A binder for this site had to cover a broad patch of hydrophobic side chains, satisfy the backbone of an exposed strand edge, and accommodate the charged residues around both. The site belonged to electron transfer flavoprotein subunit alpha from Clostridioides difficile.

Target sequence: MIVVASRAIKKQEDMEMIYKLADKLNAQVAGTRPVIEAGWIDAKKQIGLSGRTVKPKLIITCGVSGAVQFVAGMQGADYIVAINKDDKAPILDVAHLALIGDIYDIIPKLIEKIENNKDNNQKYMASAAK

Starting minibinder, 66 residues: QSIKAMLRMLSSAALELVAEMPSSRLRIRFNIDNGKIVIDYDGKPTVSSSPEKREEFRKAFERILQ

Folding the sequences together gives this model.
Amino acid sequence: MIVVASRAIKKQEDMEMIYKLADKLNAQVAGTRPVIEAGWIDAKKQIGLSGRTVKPKLIITCGVSGAVQFVAGMQGADYIVAINKDDKAPILDVAHLALIGDIYDIIPKLIEKIENNKDNNQKYMASAAK
Amino acid sequence: QSIKAMLRMLSSAALELVAEMPSSRLRIRFNIDNGKIVIDYDGKPTVSSSPEKREEFRKAFERILQ
Repeated sequence: MIVVASRAIKKQEDMEMIYKLADKLNAQVAGTRPVIEAGWIDAKKQIGLSGRTVKPKLIITCGVSGAVQFVAGMQGADYIVAINKDDKAPILDVAHLALIGDIYDIIPKLIEKIENNKDNNQKYMASAAK
Repeated sequence: QSIKAMLRMLSSAALELVAEMPSSRLRIRFNIDNGKIVIDYDGKPTVSSSPEKREEFRKAFERILQ
């Protein structure tokens, strides 16, 4: 499972919400080229045609527009969740589930809902197994 | 791994958020059958107004999981 940071993140300090979301999901963090060039994430974590091609079972893209080069690096994922405020962003054409809105509005609230669901996650997992 | 359980949890969390946030701040889209079926949630009236609409959205999400 991978969570992807993008240039939609305005400051390095704001990367904290990406790492926190990934921690709550037990996911790895990856980045688009602009995040790598800013020095915020190790270059080995770049996804795209010039970076890594990945085939995770679940990828969550945070503010990724879906340039052809990026999609080539991750389109083999089983399930794609995209968060992007632009309802015309190309990533929304490949996402199975899209949250159309600002990552700054959505990610903190999503983390809160995931935290509240830890006990329910155990119950949900048991129910799903039936 | 519980990827389907995680996706169900993420979808449930997203539906809670769309009910709490103005439609200008959050919409949800499901893409099924390679985008052949696209379902948009834009807020409270759609989610709260009809048992048939809530069931339709639940079924659409389960089709993503296959």

The binder laid its first helix across the patch and paired its first strand with the target's edge. All structures and outcomes came from computation, and none was measured in an experiment. Each round edited the template, meaning the best design so far, and was compared with it.

Round 1 made L10→W/N31→Q. The binder's L10, in the first helix, had only grazed target L25, L58, I60, L110 and I114, while N31, on the strand, hydrogen-bonded to the backbone of target L92, A95 and H96. The pair ranked worse. Glutamine kept those bonds and tryptophan settled into the patch, but the binder's I3, A13 and A14 each lost a contact. The large ring may have propped the helix away, though it was not tested alone.

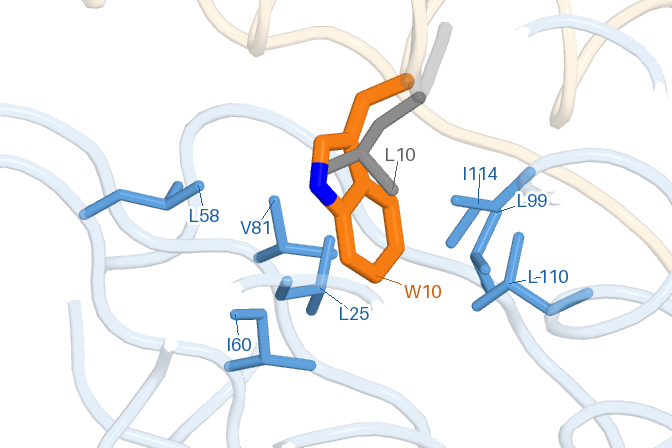
L10→W with target L25, L58, I60, V81 and L110; in the close-ups the old side chain is gray, the new one orange and target residues blue. Throughout, dashed lines are the polar contacts of just the one model drawn; the text counts only contacts that most of the models share.

In round 2, R27→Y replaced a strand arginine that formed a salt bridge with target D87 and lay against I100. The modelled interaction got weaker. Tyrosine preserved the side-chain contact and backbone hydrogen bond with I100 but lost D87, suggesting that the positive charge mattered.

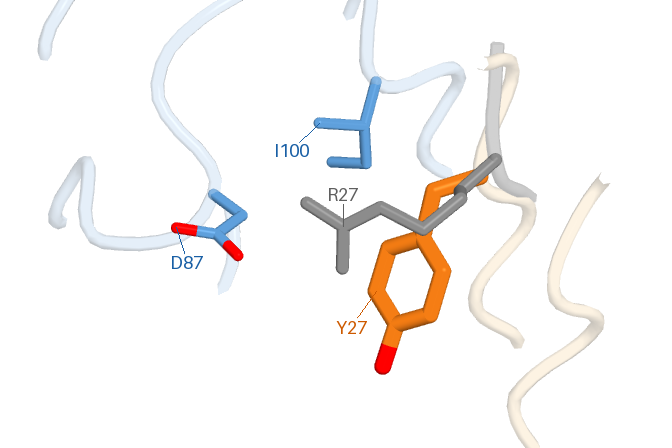
R27→Y with target D87 and I100.

Round 3 tried Q1→F/L17→F. The binder's terminal Q1 had no lasting contact, whereas L17, in the first helix, rested on target K109, L110 and K113. This design scored below the template. F1 reached target K118, but F17 retained only K109, which the binder's M21 no longer touched. The flat ring probably fitted poorly between the lysines.

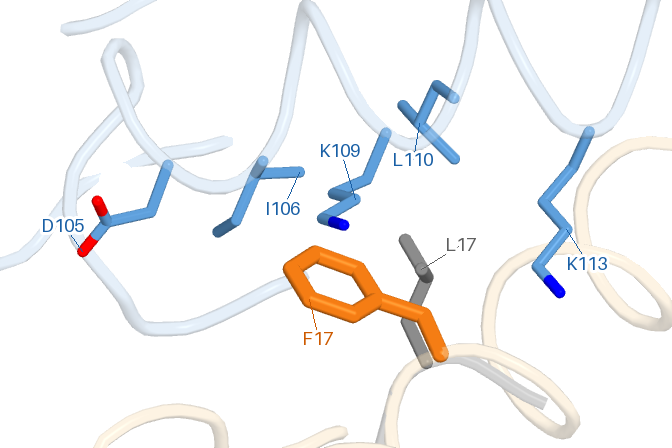
L17→F with target K109, L110 and K113.

Round 4 made I3→L near the start of the helix, where isoleucine met target K57, L58 and Y79. The edit was predicted to be harmless but brought no gain, so it was not kept. Leucine held the same partners, as might be expected of an equally large aliphatic side chain.

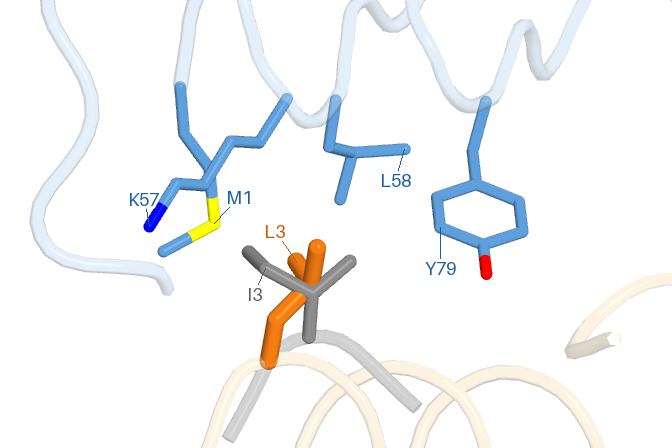
I3→L with target K57, L58 and Y79.

Two helix edits, L7→M/E16→D, came in round 5. The binder's L7 had touched target L58 and Y79, and E16 had formed a salt bridge with target K113. The design ranked better and became the template. Methionine kept both partners and added V81, while the shorter aspartate still touched K113 but gave up the bridge. Methionine's flexible reach into the patch was a plausible cause, though the edits were not separated.

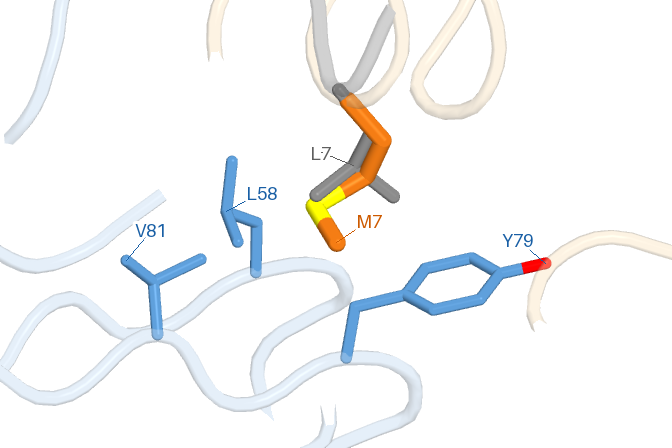
L7→M with target L58, Y79 and V81.

Round 6 applied I28→V/F30→Y to the strand, where I28 brushed target L97 and A98 and F30 leaned on L97. The pair was predicted to be helpful, and both edits were carried forward. The new residues had the same partners as the old, so the contacts did not explain the gain.

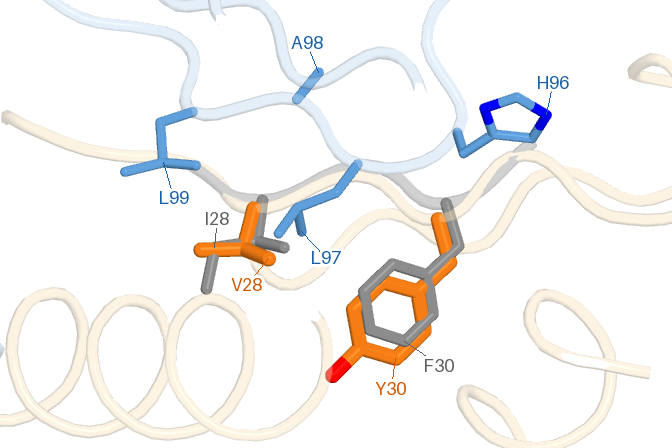
I28→V/F30→Y with target H96, L97, A98 and L99.

Round 7 combined A14→E/R29→G. The helix residue A14 faced target L99, and the strand residue R29 lay against target I100 and made a backbone hydrogen bond with A98. The result scored far below the template. The binder moved, glutamate sat against target L97 and L99, and glycine merely skimmed H96. The A98 bond disappeared, as did the one from binder N31 to target L92. Burying a charge among leucines and loosening the strand with glycine could each have been costly.

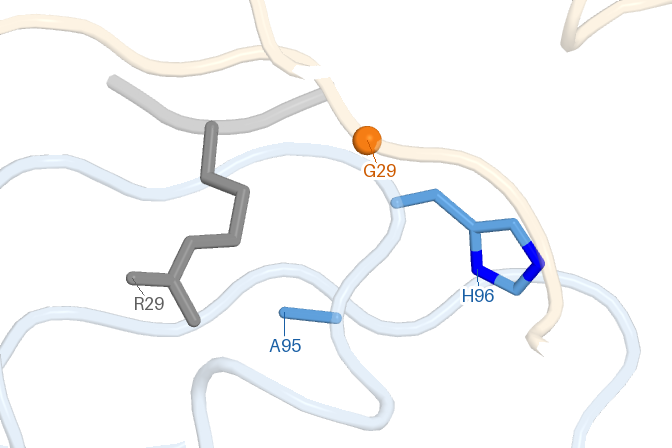
R29→G with target A95 and H96, the old binder laid onto the new pose.

In round 8, M9→F/L17→K altered two helix residues, M9 against target I114 and N117 and L17 against target K109, L110 and K113. This was expected to be a much weaker binder, and it could not be placed reliably on the target. A lysine between two target lysines would plausibly be repelled, but the phenylalanine could also have been responsible.

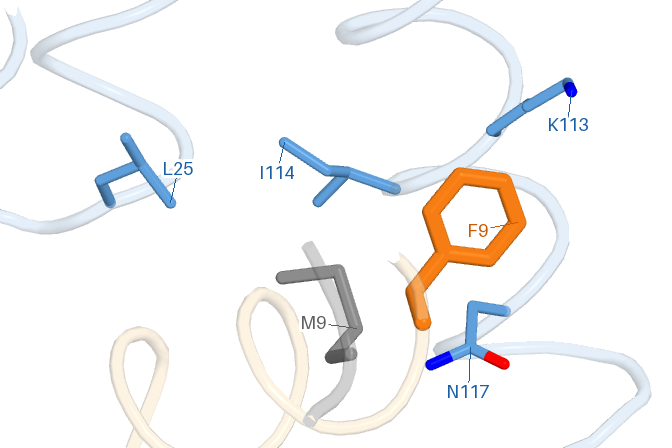
M9→F with target L25, K113, I114 and N117.

Round 9 changed that same leucine, between target K109, L110 and K113, with the single edit L17→I. The modelled interaction got stronger, and this design became the template. Isoleucine kept all those partners. Elsewhere, binder N31 gained a hydrogen bond to the backbone of target D93 and a contact with H96, while binder R25 lost its salt bridge with target D105 and L26 left target L99. The different branching may have seated the binder more favorably.

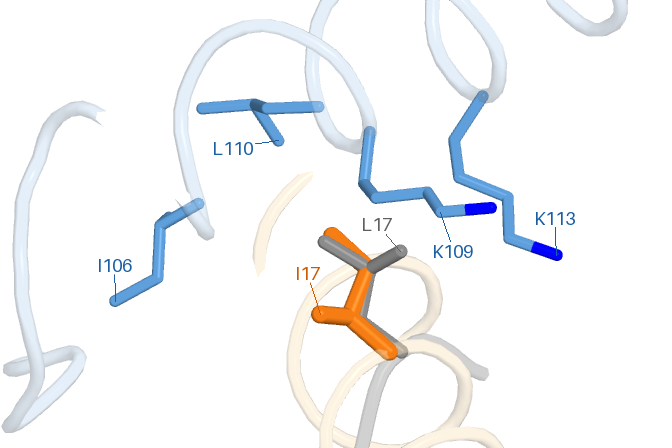
L17→I with target I106, K109, L110 and K113.

Round 10 introduced A13→L/S24→L. The helix residue A13 touched target K113, and the loop residue S24 had no consistent partner. The design ranked worse. L13 extended to target L110 and I114 and L24 found target I106, but the binder shifted, pulling its M9 off I114 and its L26 off I106. The new leucines seemed to displace existing contacts.

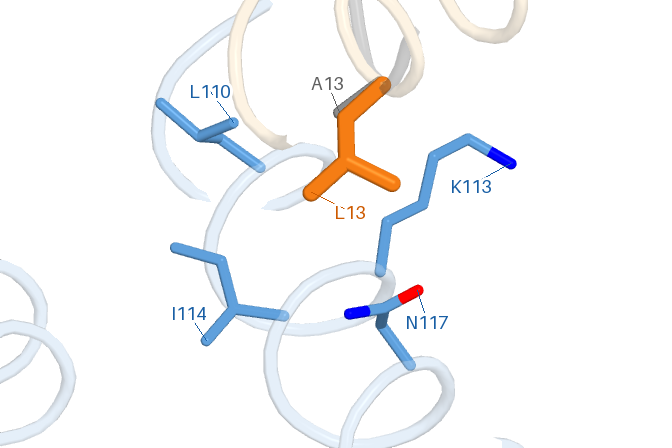
A13→L with target L110, K113, I114 and N117.

Round 11, A13→L/A14→M, enlarged the neighboring helix alanines that faced target K113 and L99. It scored about level with the template, which stayed in place. Leucine again added target L110 and I114, and methionine added V81 and L97. The binder also repositioned, parting its L26 from target I106 and its R27 from D87, so gains and losses may have cancelled.

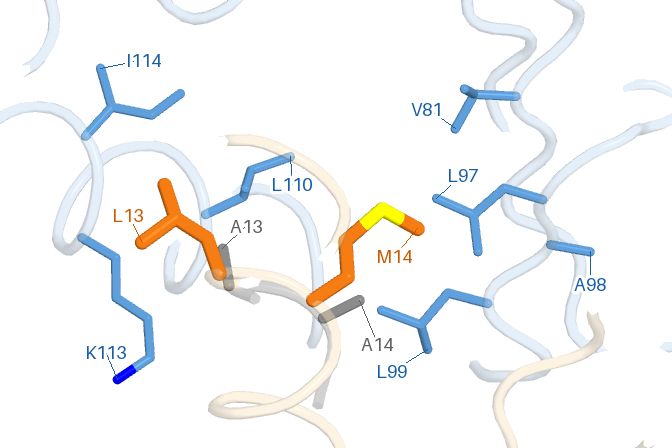
A13→L/A14→M with target V81, L97, L99, L110, K113 and I114.

In round 12 the edits were A14→W/L26→V, at the alanine facing target L99 and a loop leucine resting on target I106. Together they were predicted to be very harmful. Tryptophan spread over target V81, I83, L97, A98, L99 and L110, valine traded I106 for L99, and binder I17 lost target K113. Since methionine had been tolerated at position 14, the rigid ring may have been too bulky, although the shortened loop residue was also a suspect.

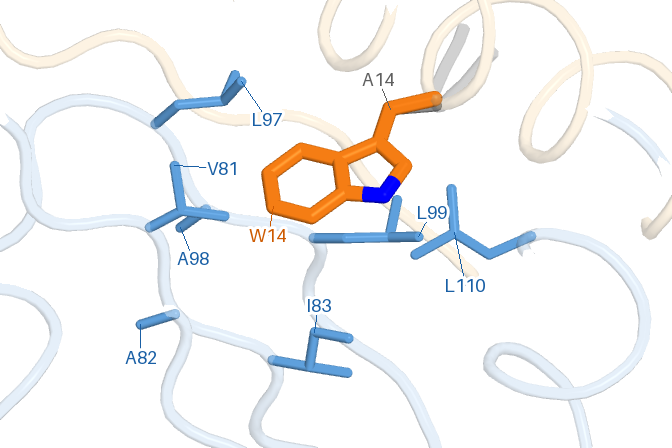
A14→W with target V81, I83, L97, L99 and L110.

Round 13 made G43→I at a binder loop glycine with no regular target contact. It ranked far worse. Isoleucine had no partner either, and although binder L26 and R27 lost target I106 and D87, that had also happened in round 11 without a net penalty. The contacts gave no clear explanation; the loop may have needed a backbone conformation suited to glycine.

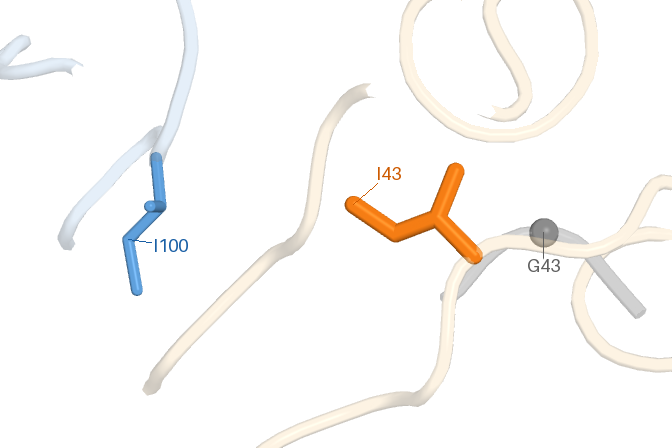
G43→I with target I100.

Round 14 tested A13→L alone, at the helix position touching target K113. The modelled interaction was essentially unchanged, and the edit was not adopted. Leucine added target L110 and binder M6 gained target L58, while M9 lost N117. This pointed to S24→L, alone or in combination, as the liability in round 10.

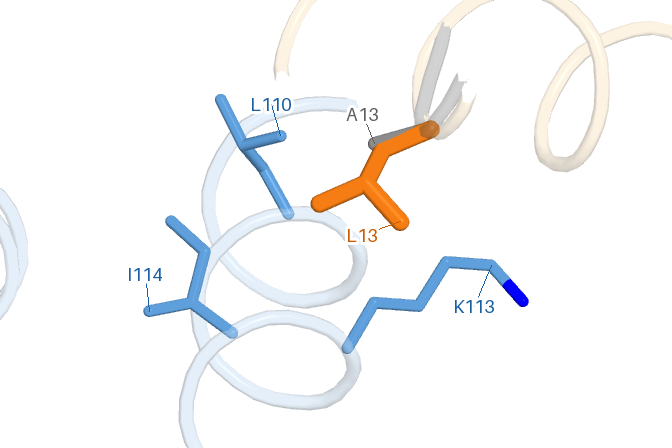
A13→L with target L110, K113 and I114.

Round 15, M7→K, replaced the helix methionine lying against target L58, Y79 and V81. The variant was expected to be a far weaker binder. Lysine kept only Y79, and the binder shifted. Leucine and methionine had both fitted here, so a charged tip was probably unwelcome in this hydrophobic recess.

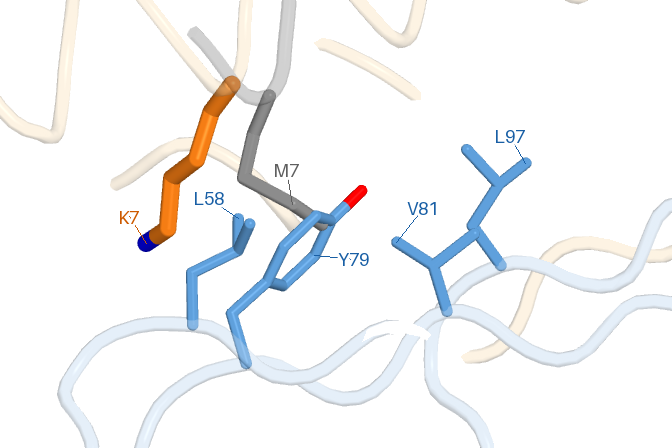
M7→K with target L58, Y79, V81 and L97.

Round 16 made I3→E, where the template's isoleucine contacted target M1, K57 and Y79. The design scored far below the template. Glutamate kept K57 and Y79 but lost M1 and came close to target D78, and the binder moved. Lost hydrophobic contact and repulsion between the acids likely outweighed any attraction to the lysine.

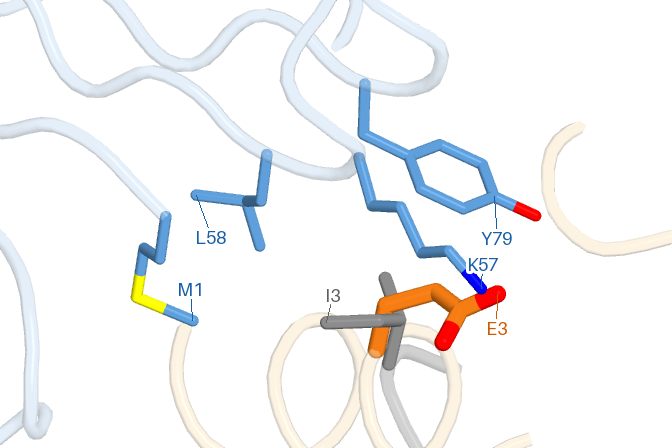
I3→E with target M1, K57, L58 and Y79.

The best design was the template from round 9, carrying L7→M/E16→D/L17→I/I28→V/F30→Y. It ranked far better than the start, and its interface was predicted with confidence.

Final sequence: QSIKAMMRMLSSAALDIVAEMPSSRLRVRYNIDNGKIVIDYDGKPTVSSSPEKREEFRKAFERILQ

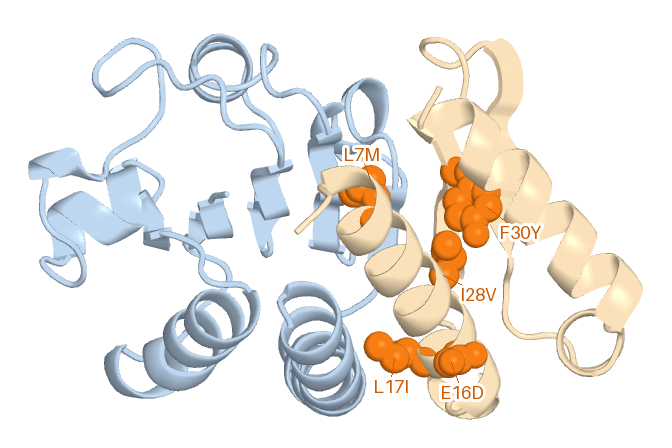
The final complex, with the target pale blue, the binder pale orange and the side chains that differ from the start as orange spheres.

For this target, the predictions favored medium-sized hydrophobic side chains along the binder's first helix: isoleucine or leucine at 3 beside target Y79, methionine at 7 reaching target L58 and V81, and isoleucine at 17 between target K109 and K113. Alanine sufficed at 13 and 14, where leucine and methionine added contacts without predicted benefit. On the strand, the favored arrangement kept R27 paired with target D87, and positions 27, 29 and 31 hydrogen-bonded to the target's backbone, with valine at 28 and tyrosine at 30 supported only as a pair.

The predictions argued against lysine at 7, glutamate at 3, tyrosine at 27 and isoleucine in place of G43. With less certainty, because the edits came in pairs, they also disfavored large rings at 9, 10, 14 and 17, charges at 14 and 17, leucine at 24, valine at 26 and glycine at 29.